User: What surface does this 69-residue minibinder cover on its target, a THAP4-like heme-binding beta-barrel domain-containing protein from Pseudomonadota?

Target: MKKLLALGITAAISAPVMAEHSTIDGMDFGPLTPLVGTWKSVETGGVDMSPGQTDSAVGKGGPAVTPFYEVMTFEVAADATNASDQYLVALYYKQEVFRKADDSKFHDQRGYLIYDQENQIVYNSFCVPRTTCVTAEGPAGNTMILKASVRGIAESEYMTANAKTTDFIINMSISDDTLTYSQTTSLDIYGKPFAHTDTSTLEKVK

Starting binder: MAVFIIKLKSLGQFYVFAFDNGGFALVSPKSEVEYLKSLDELEEYIRETYSGEDAEELIRKIREALEAL

Predicted starting complex, target first:
Amino acid sequence: MKKLLALGITAAISAPVMAEHSTIDGMDFGPLTPLVGTWKSVETGGVDMSPGQTDSAVGKGGPAVTPFYEVMTFEVAADATNASDQYLVALYYKQEVFRKADDSKFHDQRGYLIYDQENQIVYNSFCVPRTTCVTAEGPAGNTMILKASVRGIAESEYMTANAKTTDFIINMSISDDTLTYSQTTSLDIYGKPFAHTDTSTLEKVK
Amino acid sequence: MAVFIIKLKSLGQFYVFAFDNGGFALVSPKSEVEYLKSLDELEEYIRETYSGEDAEELIRKIREALEAL
Repeated sequence: MKKLLALGITAAISAPVMAEHSTIDGMDFGPLTPLVGTWKSVETGGVDMSPGQTDSAVGKGGPAVTPFYEVMTFEVAADATNASDQYLVALYYKQEVFRKADDSKFHDQRGYLIYDQENQIVYNSFCVPRTTCVTAEGPAGNTMILKASVRGIAESEYMTANAKTTDFIINMSISDDTLTYSQTTSLDIYGKPFAHTDTSTLEKVK
Repeated sequence: MAVFIIKLKSLGQFYVFAFDNGGFALVSPKSEVEYLKSLDELEEYIRETYSGEDAEELIRKIREALEAL
């Protein structure tokens, strides 16, 4: 009858040892852990294909190709609990993108990259200056595909009327020293669909 | 629209954009962008810009990528 206390002690020994070995500030970021720090484009950088403006050399709505470089920073932000159940840990990130041709900034982005360890989900929640915000999600891993449909997209009335965002997908690969992504932001602009695409490779600043 | 990443051992990494209107964009390893109106113009540009062996390898890989579409 008094050996029931020994079973309770055995259950306490199963405490999550893995969480202590991989934690930052007591939080387990799983596959996102290598991201913490500063990242800069490799020499080949990235390439953007976007809808040309009125005076573009490729014509209005034409496929304008822009080589770029970028800096991204990731830092520990906070944890959160949703609906008394879903526990999340977040990295805050900043992304600054510059044209290789003249060093002018042409894209700026702030967001959270968020990990749900129990359910093995990653979320990417971000906003950009053109009045569009996105929450994309997908299965956690060192290689991830994160998606958002219209429900995960919030944009101004102007954007919905003139350059509606209909879909978002990013493919990301994360290692200790290399970050690669390829993304598509689907637009209805100038009366037709346009697949605004970006691909980039970054290395960690040591 | 389609985009291909093409790596050549001696020259490095290229991006090739194939547009719905039959045009192309070529992004060199030095991040220089060239717009071409057709595959013939793209191949002519490549032969004018790169050495013969490298030019033919790049053209071959571009044609293979296009055939896989």

Expert: It covers a largely hydrophobic patch of target strands bearing V47, M49, P63, V65 and P67, bordered by loop residues T44, V58 and K100. The binder meets it with M1, with Q13, Y15, F17 and F19 on its second strand, and with S31, V33 and Y35 on its fourth. All structures and outcomes here are computed, and none is confirmed by experiment. Each mutant is compared with the template, the best binder so far.

User: What happens with Y to V at binder position 15?

Expert: The prediction is essentially unchanged, so the template stays. Like the tyrosine, valine touches target V47, and it adds target T199, while binder V27 also reaches V47. These contacts may make up for the missing ring.

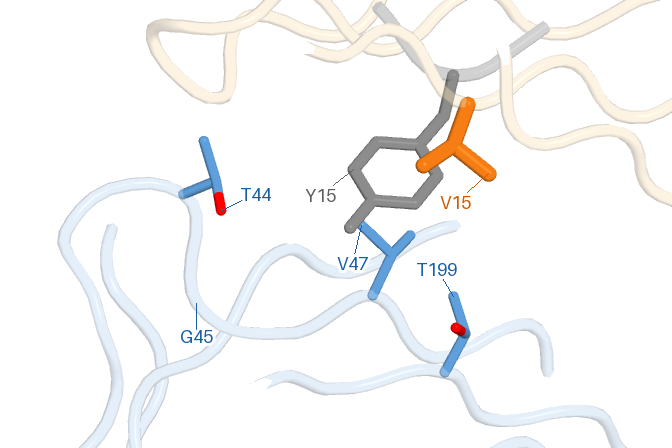
Y to V at position 15 beside target T44, G45, V47 and T199, with old side chains gray, new ones orange and target residues blue in the close-ups. These views use one predicted model apiece and draw its polar contacts as dashes; the description keeps to bonds found in a majority of the models.

User: How about M to I at position 1, Y to A at 15, V to T at 33 and Y to H at 35?

Expert: This mutant comes out far behind in the prediction. The model cannot place it reliably, so its contacts are unknown. The original residues cover target M49, V47, V65, P67 and V58, and smaller or more polar replacements plausibly suit that greasy surface poorly.

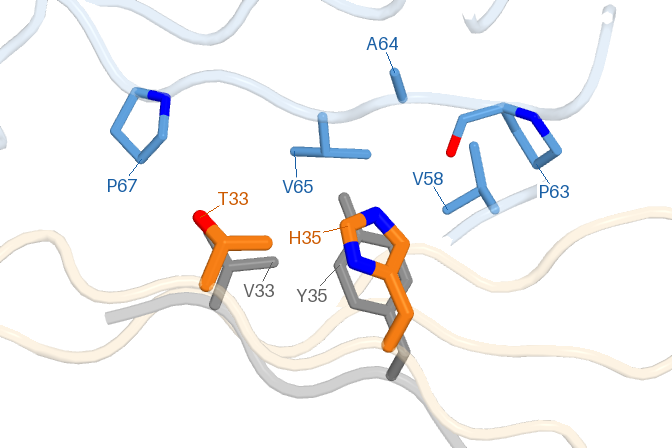
Y to H at 35 and V to T at 33, near target V58, P63, V65 and P67.

User: And V to I at position 3?

Expert: It is expected to enhance affinity and becomes the template. Valine, on the first strand, has no steady target contact, whereas the longer isoleucine reaches target T197. Binder M1 also gains T197, and binder Q13 and Y15 gain hydrogen bonds to target T44 and the G45 backbone, suggesting a closer fit.

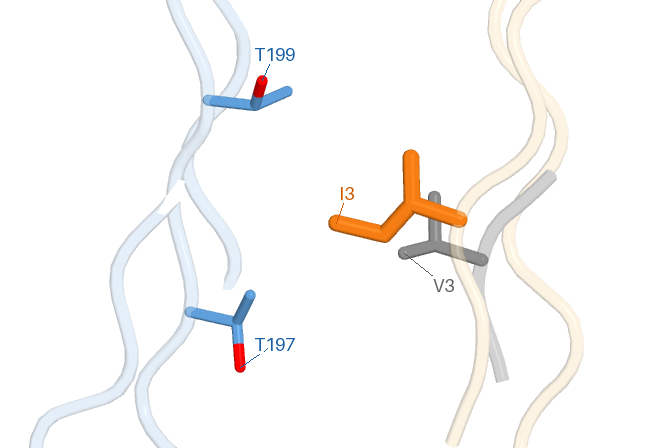
V to I at 3, with target T197 and T199.

User: What about M to I at position 1, F to I at 19, S to Q at 31 and Y to M at 35?

Expert: Together they are predicted to impair binding greatly. Binder I1 trades target T197 for F194 and A195, I19 keeps the same partners, and Q31 hydrogen-bonds to the target's T44 backbone instead of K100. Binder M35 touches target P63 but gives up V58 and V65, including tyrosine's hydrogen bond to the V65 backbone. That loss may matter, though it isn't isolated.

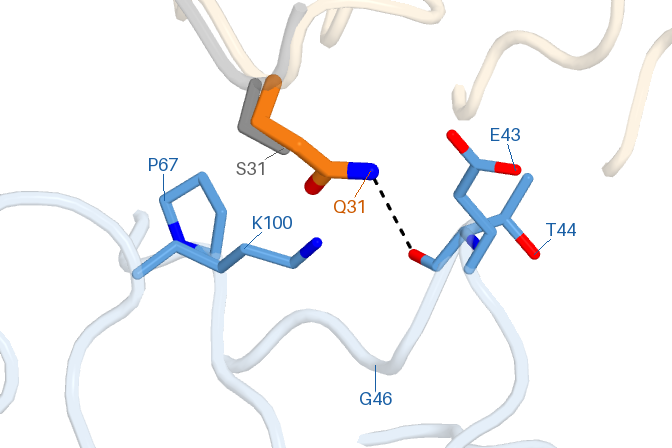
S to Q at 31, among target T44, P67 and K100.

User: What does F to Q at position 17 do?

Expert: It makes the binder far less likely to bind, by the model, which finds no dependable placement. Phenylalanine sits against target V47, M49 and V65. A polar amide there would probably shed water without finding hydrogen-bond partners.

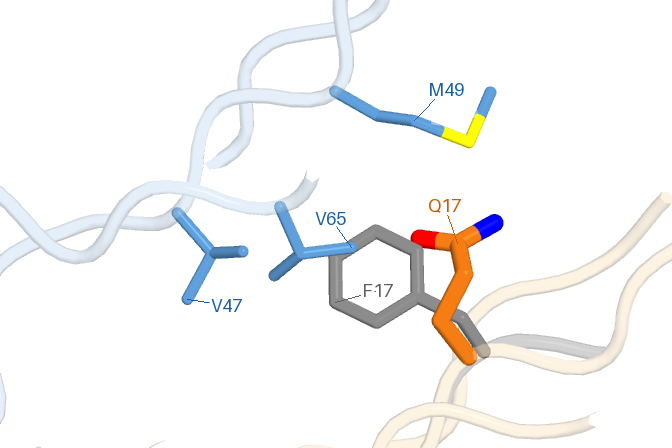
F to Q at 17, facing target V47, M49 and V65.

User: Consider L to F at position 26, S to E at 28, Y to L at 50 and D to E at 54.

Expert: That set is expected to hurt a great deal. These residues, in the third strand, a loop and the second helix, have no steady target contact before or after, and binder V27 even gains target P67. The contacts don't explain the result; the binder's own fold may be disturbed.

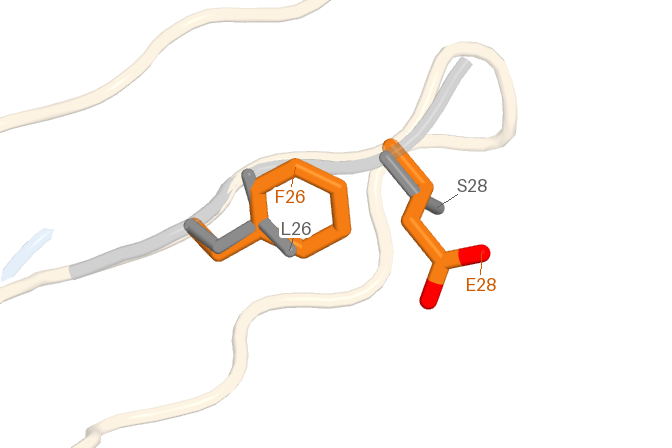
L to F at 26 and S to E at 28, with no target residue close enough to draw.

User: And Q to Y at position 13 with S to E at 31?

Expert: The pair is expected to reduce affinity sharply. Binder Y13 still touches target T44 but lacks glutamine's hydrogen bond. Binder E31 forms a salt bridge with target K100 yet loses P67, and binder V27 shifts from target V47 to P67. The new charge pairing apparently cannot offset the other changes.

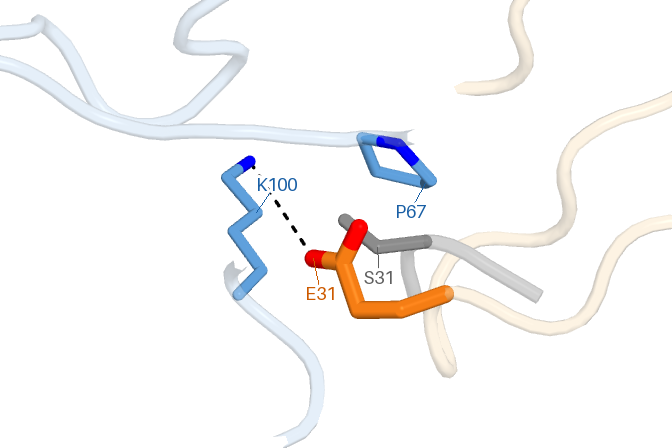
S to E at 31, with target P67 and K100.

User: What of Y to F at position 15 with A to P at 25?

Expert: This mutant falls far behind in the prediction, with no trustworthy pose. In the template, binder Y15 hydrogen-bonds to the backbone of target T44 and G45, and binder A25 touches target V65. Phenylalanine lacks the hydroxyl, but so does the tolerated valine. Proline, which disrupts strand hydrogen bonding, is therefore the likelier suspect.

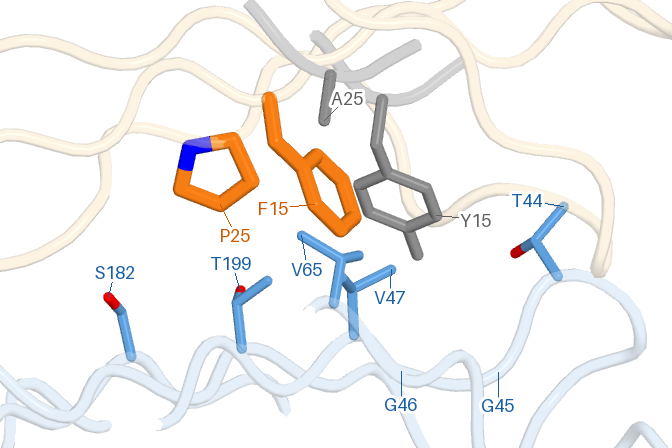
Y to F at 15 and A to P at 25, near target T44, G45, V47 and V65.

User: How does M to H at position 1 fare with F to H at 17?

Expert: It is predicted to impair binding severely. Binder H1 keeps target M49 and T197, but H17 holds only V47 and V65, losing M49. Binder Q13 also loses its hydrogen bond to target T44. As with glutamine, polarity at 17 is a plausible cause.

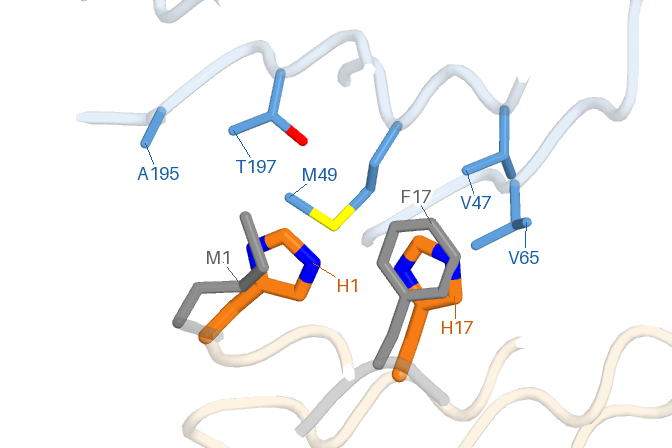
F to H at 17 and M to H at 1, with target V47, M49, V65 and T197.

User: And F to Y at position 19?

Expert: It is expected to hurt. The ring still rests on target M49 and P63, and tyrosine adds a hydrogen bond to the P63 backbone. The contacts don't account for the decline, though partly burying a hydroxyl may cost more than that bond returns.

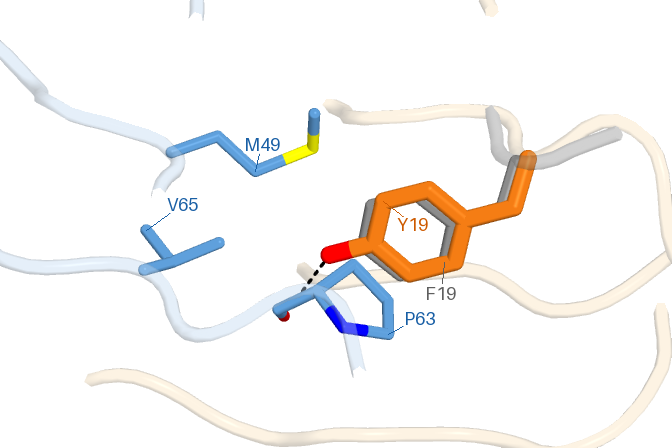
F to Y at 19, beside target M49, P63 and V65.

User: What about F to L at position 17 with S to D at 31?

Expert: This mutant comes out ahead in the prediction, and both mutations enter the template. Leucine keeps target V47, M49 and V65. Aspartate turns serine's hydrogen bond with target K100 into a salt bridge and, unlike the longer glutamate, retains P67. Binder I3 gains target V47 and binder Y15 gains G46, although binder V27 leaves V47. Either mutation could supply the benefit.

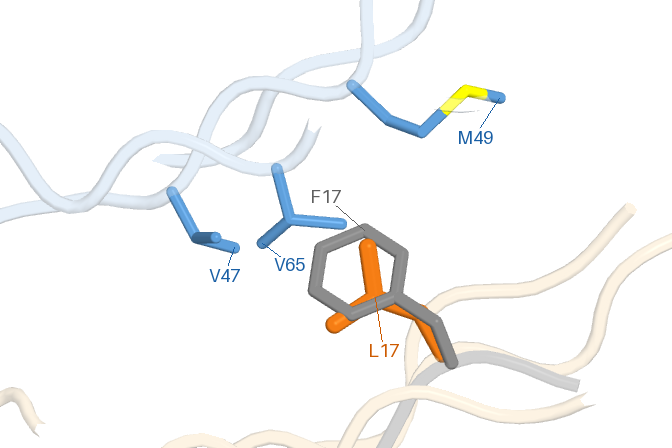
F to L at 17, against target V47, M49 and V65.

User: Suppose L goes back to F at position 17, with Y to R at 35?

Expert: That is expected to reduce affinity greatly. Phenylalanine meets the same target residues as leucine, but arginine keeps only V58, losing V65 and its backbone hydrogen bond. Binder I3 also loses target V47 and T199. Since earlier templates carry F17, arginine seems the likelier problem.

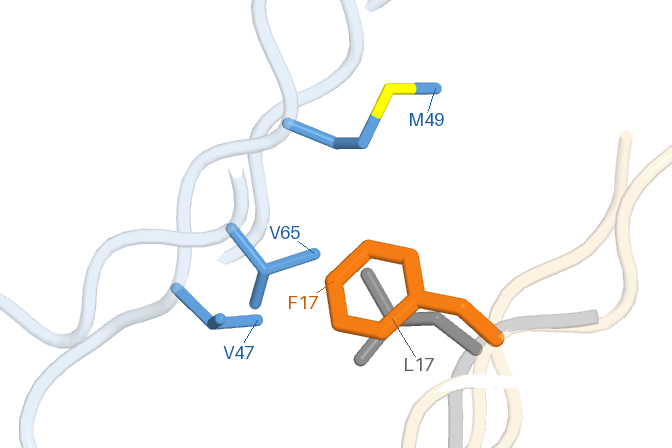
L to F at 17, with target V47, M49 and V65.

User: And I to V at position 3?

Expert: The binder becomes less likely to bind, by the model. Isoleucine lies against target V47, T197 and T199, while valine only grazes V47 and T199. This again suggests that the extra carbon supplies useful reach.

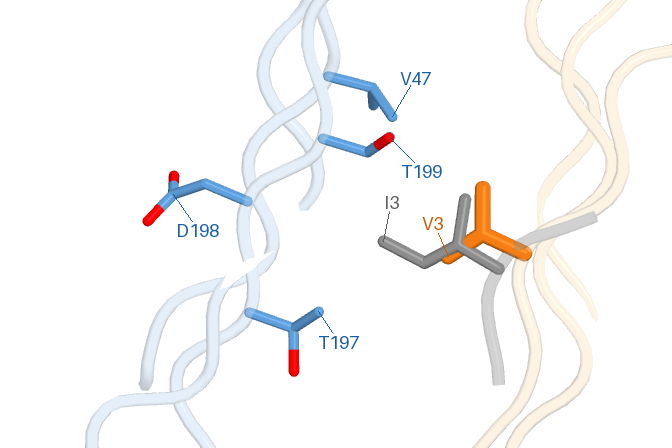
I to V at 3, near target V47, T197, D198 and T199.

User: What about L to I at position 17?

Expert: It comes out behind in the prediction. Isoleucine keeps target V65 but loses V47 and M49. It matches leucine in size but branches nearer the backbone, so shape seems to matter alongside hydrophobicity.

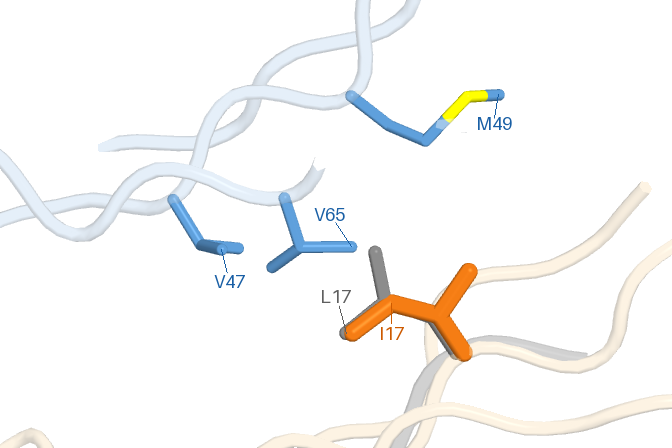
L to I at 17, facing target V47, M49 and V65.

User: How about M to F at position 1, L to V at 17, F to L at 19 and Y to D at 35?

Expert: These are expected to hurt substantially. Binder F1 adds target A195 and T197 to M49, but V17 keeps only target V65, L19 loses V65, and D35 merely brushes target V58. The hydrophobic center is left thinly covered, which probably outweighs anything gained at position 1.

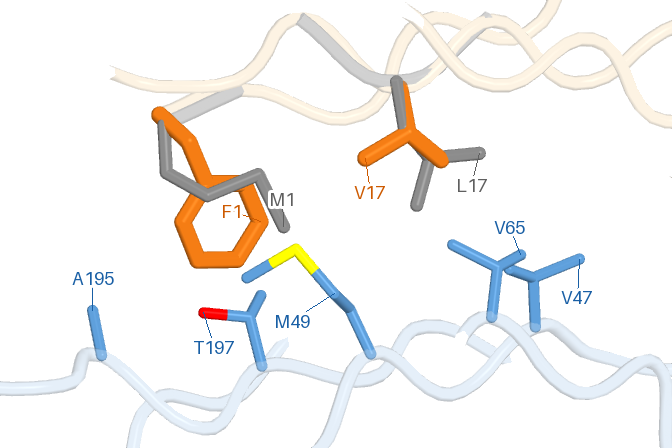
M to F at 1 and L to V at 17, with target V47, M49, V65, A195 and T197.

User: And G to E at position 23 with D to G at 31?

Expert: The mutant is much less likely to bind, by the model. Position 23 has no steady target contact either way. Glycine at 31 loses the salt bridge to target K100 and scarcely meets P67, while binder L17 and F19 lose target V47 and V65, respectively. This fits a useful role for aspartate, though replacing G23 could also strain the fold.

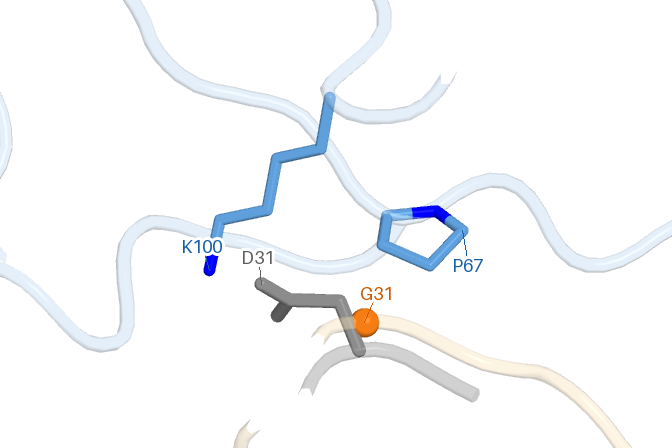
D to G at 31, with target P67 and K100.

User: What about M to N at position 1, F to L at 4, A to V at 18 and S to N at 38?

Expert: The combination is predicted to improve binding and becomes the template. Asparagine at 1 keeps target M49 and adds A195, hydrogen-bonding to its backbone, while binder A25 loses target V65. Positions 4, 18 and 38 have no steady target contact before or after. The new bond is an appealing explanation, but indirect effects could contribute.

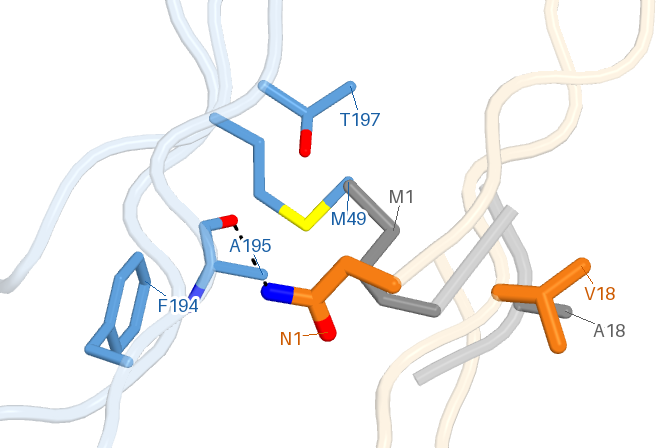
M to N at 1 and A to V at 18, with target M49, F194, A195 and T197.

User: And N to L at position 1, I to T at 3, N to I at 21 and Y to F at 35?

Expert: This mutant lands far behind in the prediction. Binder L1 trades target A195 and its hydrogen bond for T197. Binder T3 loses target V47 and D198 and only skims T197 and T199, while I21 drops a faint contact with target P63. Binder F35 keeps target V58 and V65 and adds P63, but lacks the hydrogen bond to V65. Several losses may combine.

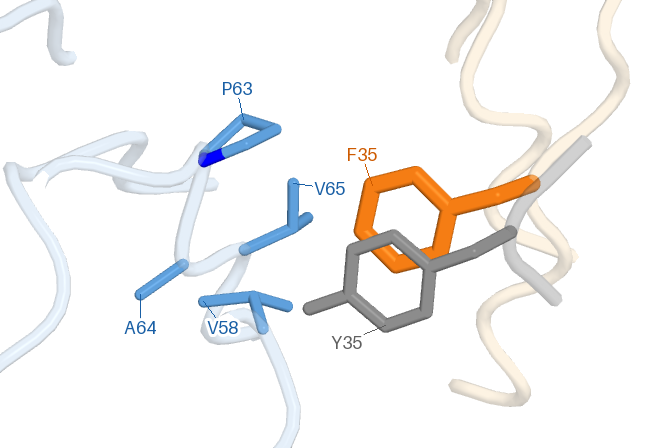
Y to F at 35, near target V58, P63, A64 and V65.

User: Which design is best overall, and what does this target want?

Expert: The template carrying N1, I3, L4, L17, V18, D31 and N38 comes out far ahead of the start in the prediction, with a confidently modelled interface.

Its sequence is: NAILIIKLKSLGQFYVLVFDNGGFALVSPKDEVEYLKNLDELEEYIRETYSGEDAEELIRKIREALEAL

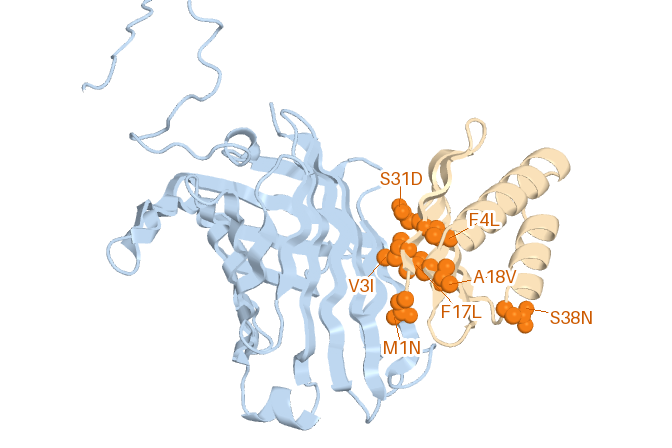
The whole final complex, with the target pale blue, the binder pale orange and side chains that differ from the start as orange spheres.

The predictions favor hydrophobic side chains of suitable shape over target V47, M49, P63, V65 and P67: leucine at binder position 17, phenylalanine at 19 and the retained valine at 33. At position 3, isoleucine's reach toward target T197 and T199 has the most direct support.

Around that center, they favor binder D31 pairing with target K100, Y35 bonding to the target's V65 backbone and N1 to its A195 backbone, though these positions change only alongside others. Binder Y15 bonds to the backbone of target T44 and G45, but valine does about as well in the starting design.

The predictions argue against polar or beta-branched residues at 17, shortening position 3 and adding a hydroxyl at 19. More tentatively, they discourage replacing Y35, putting proline in a strand, or assuming that positions away from the interface are free to change.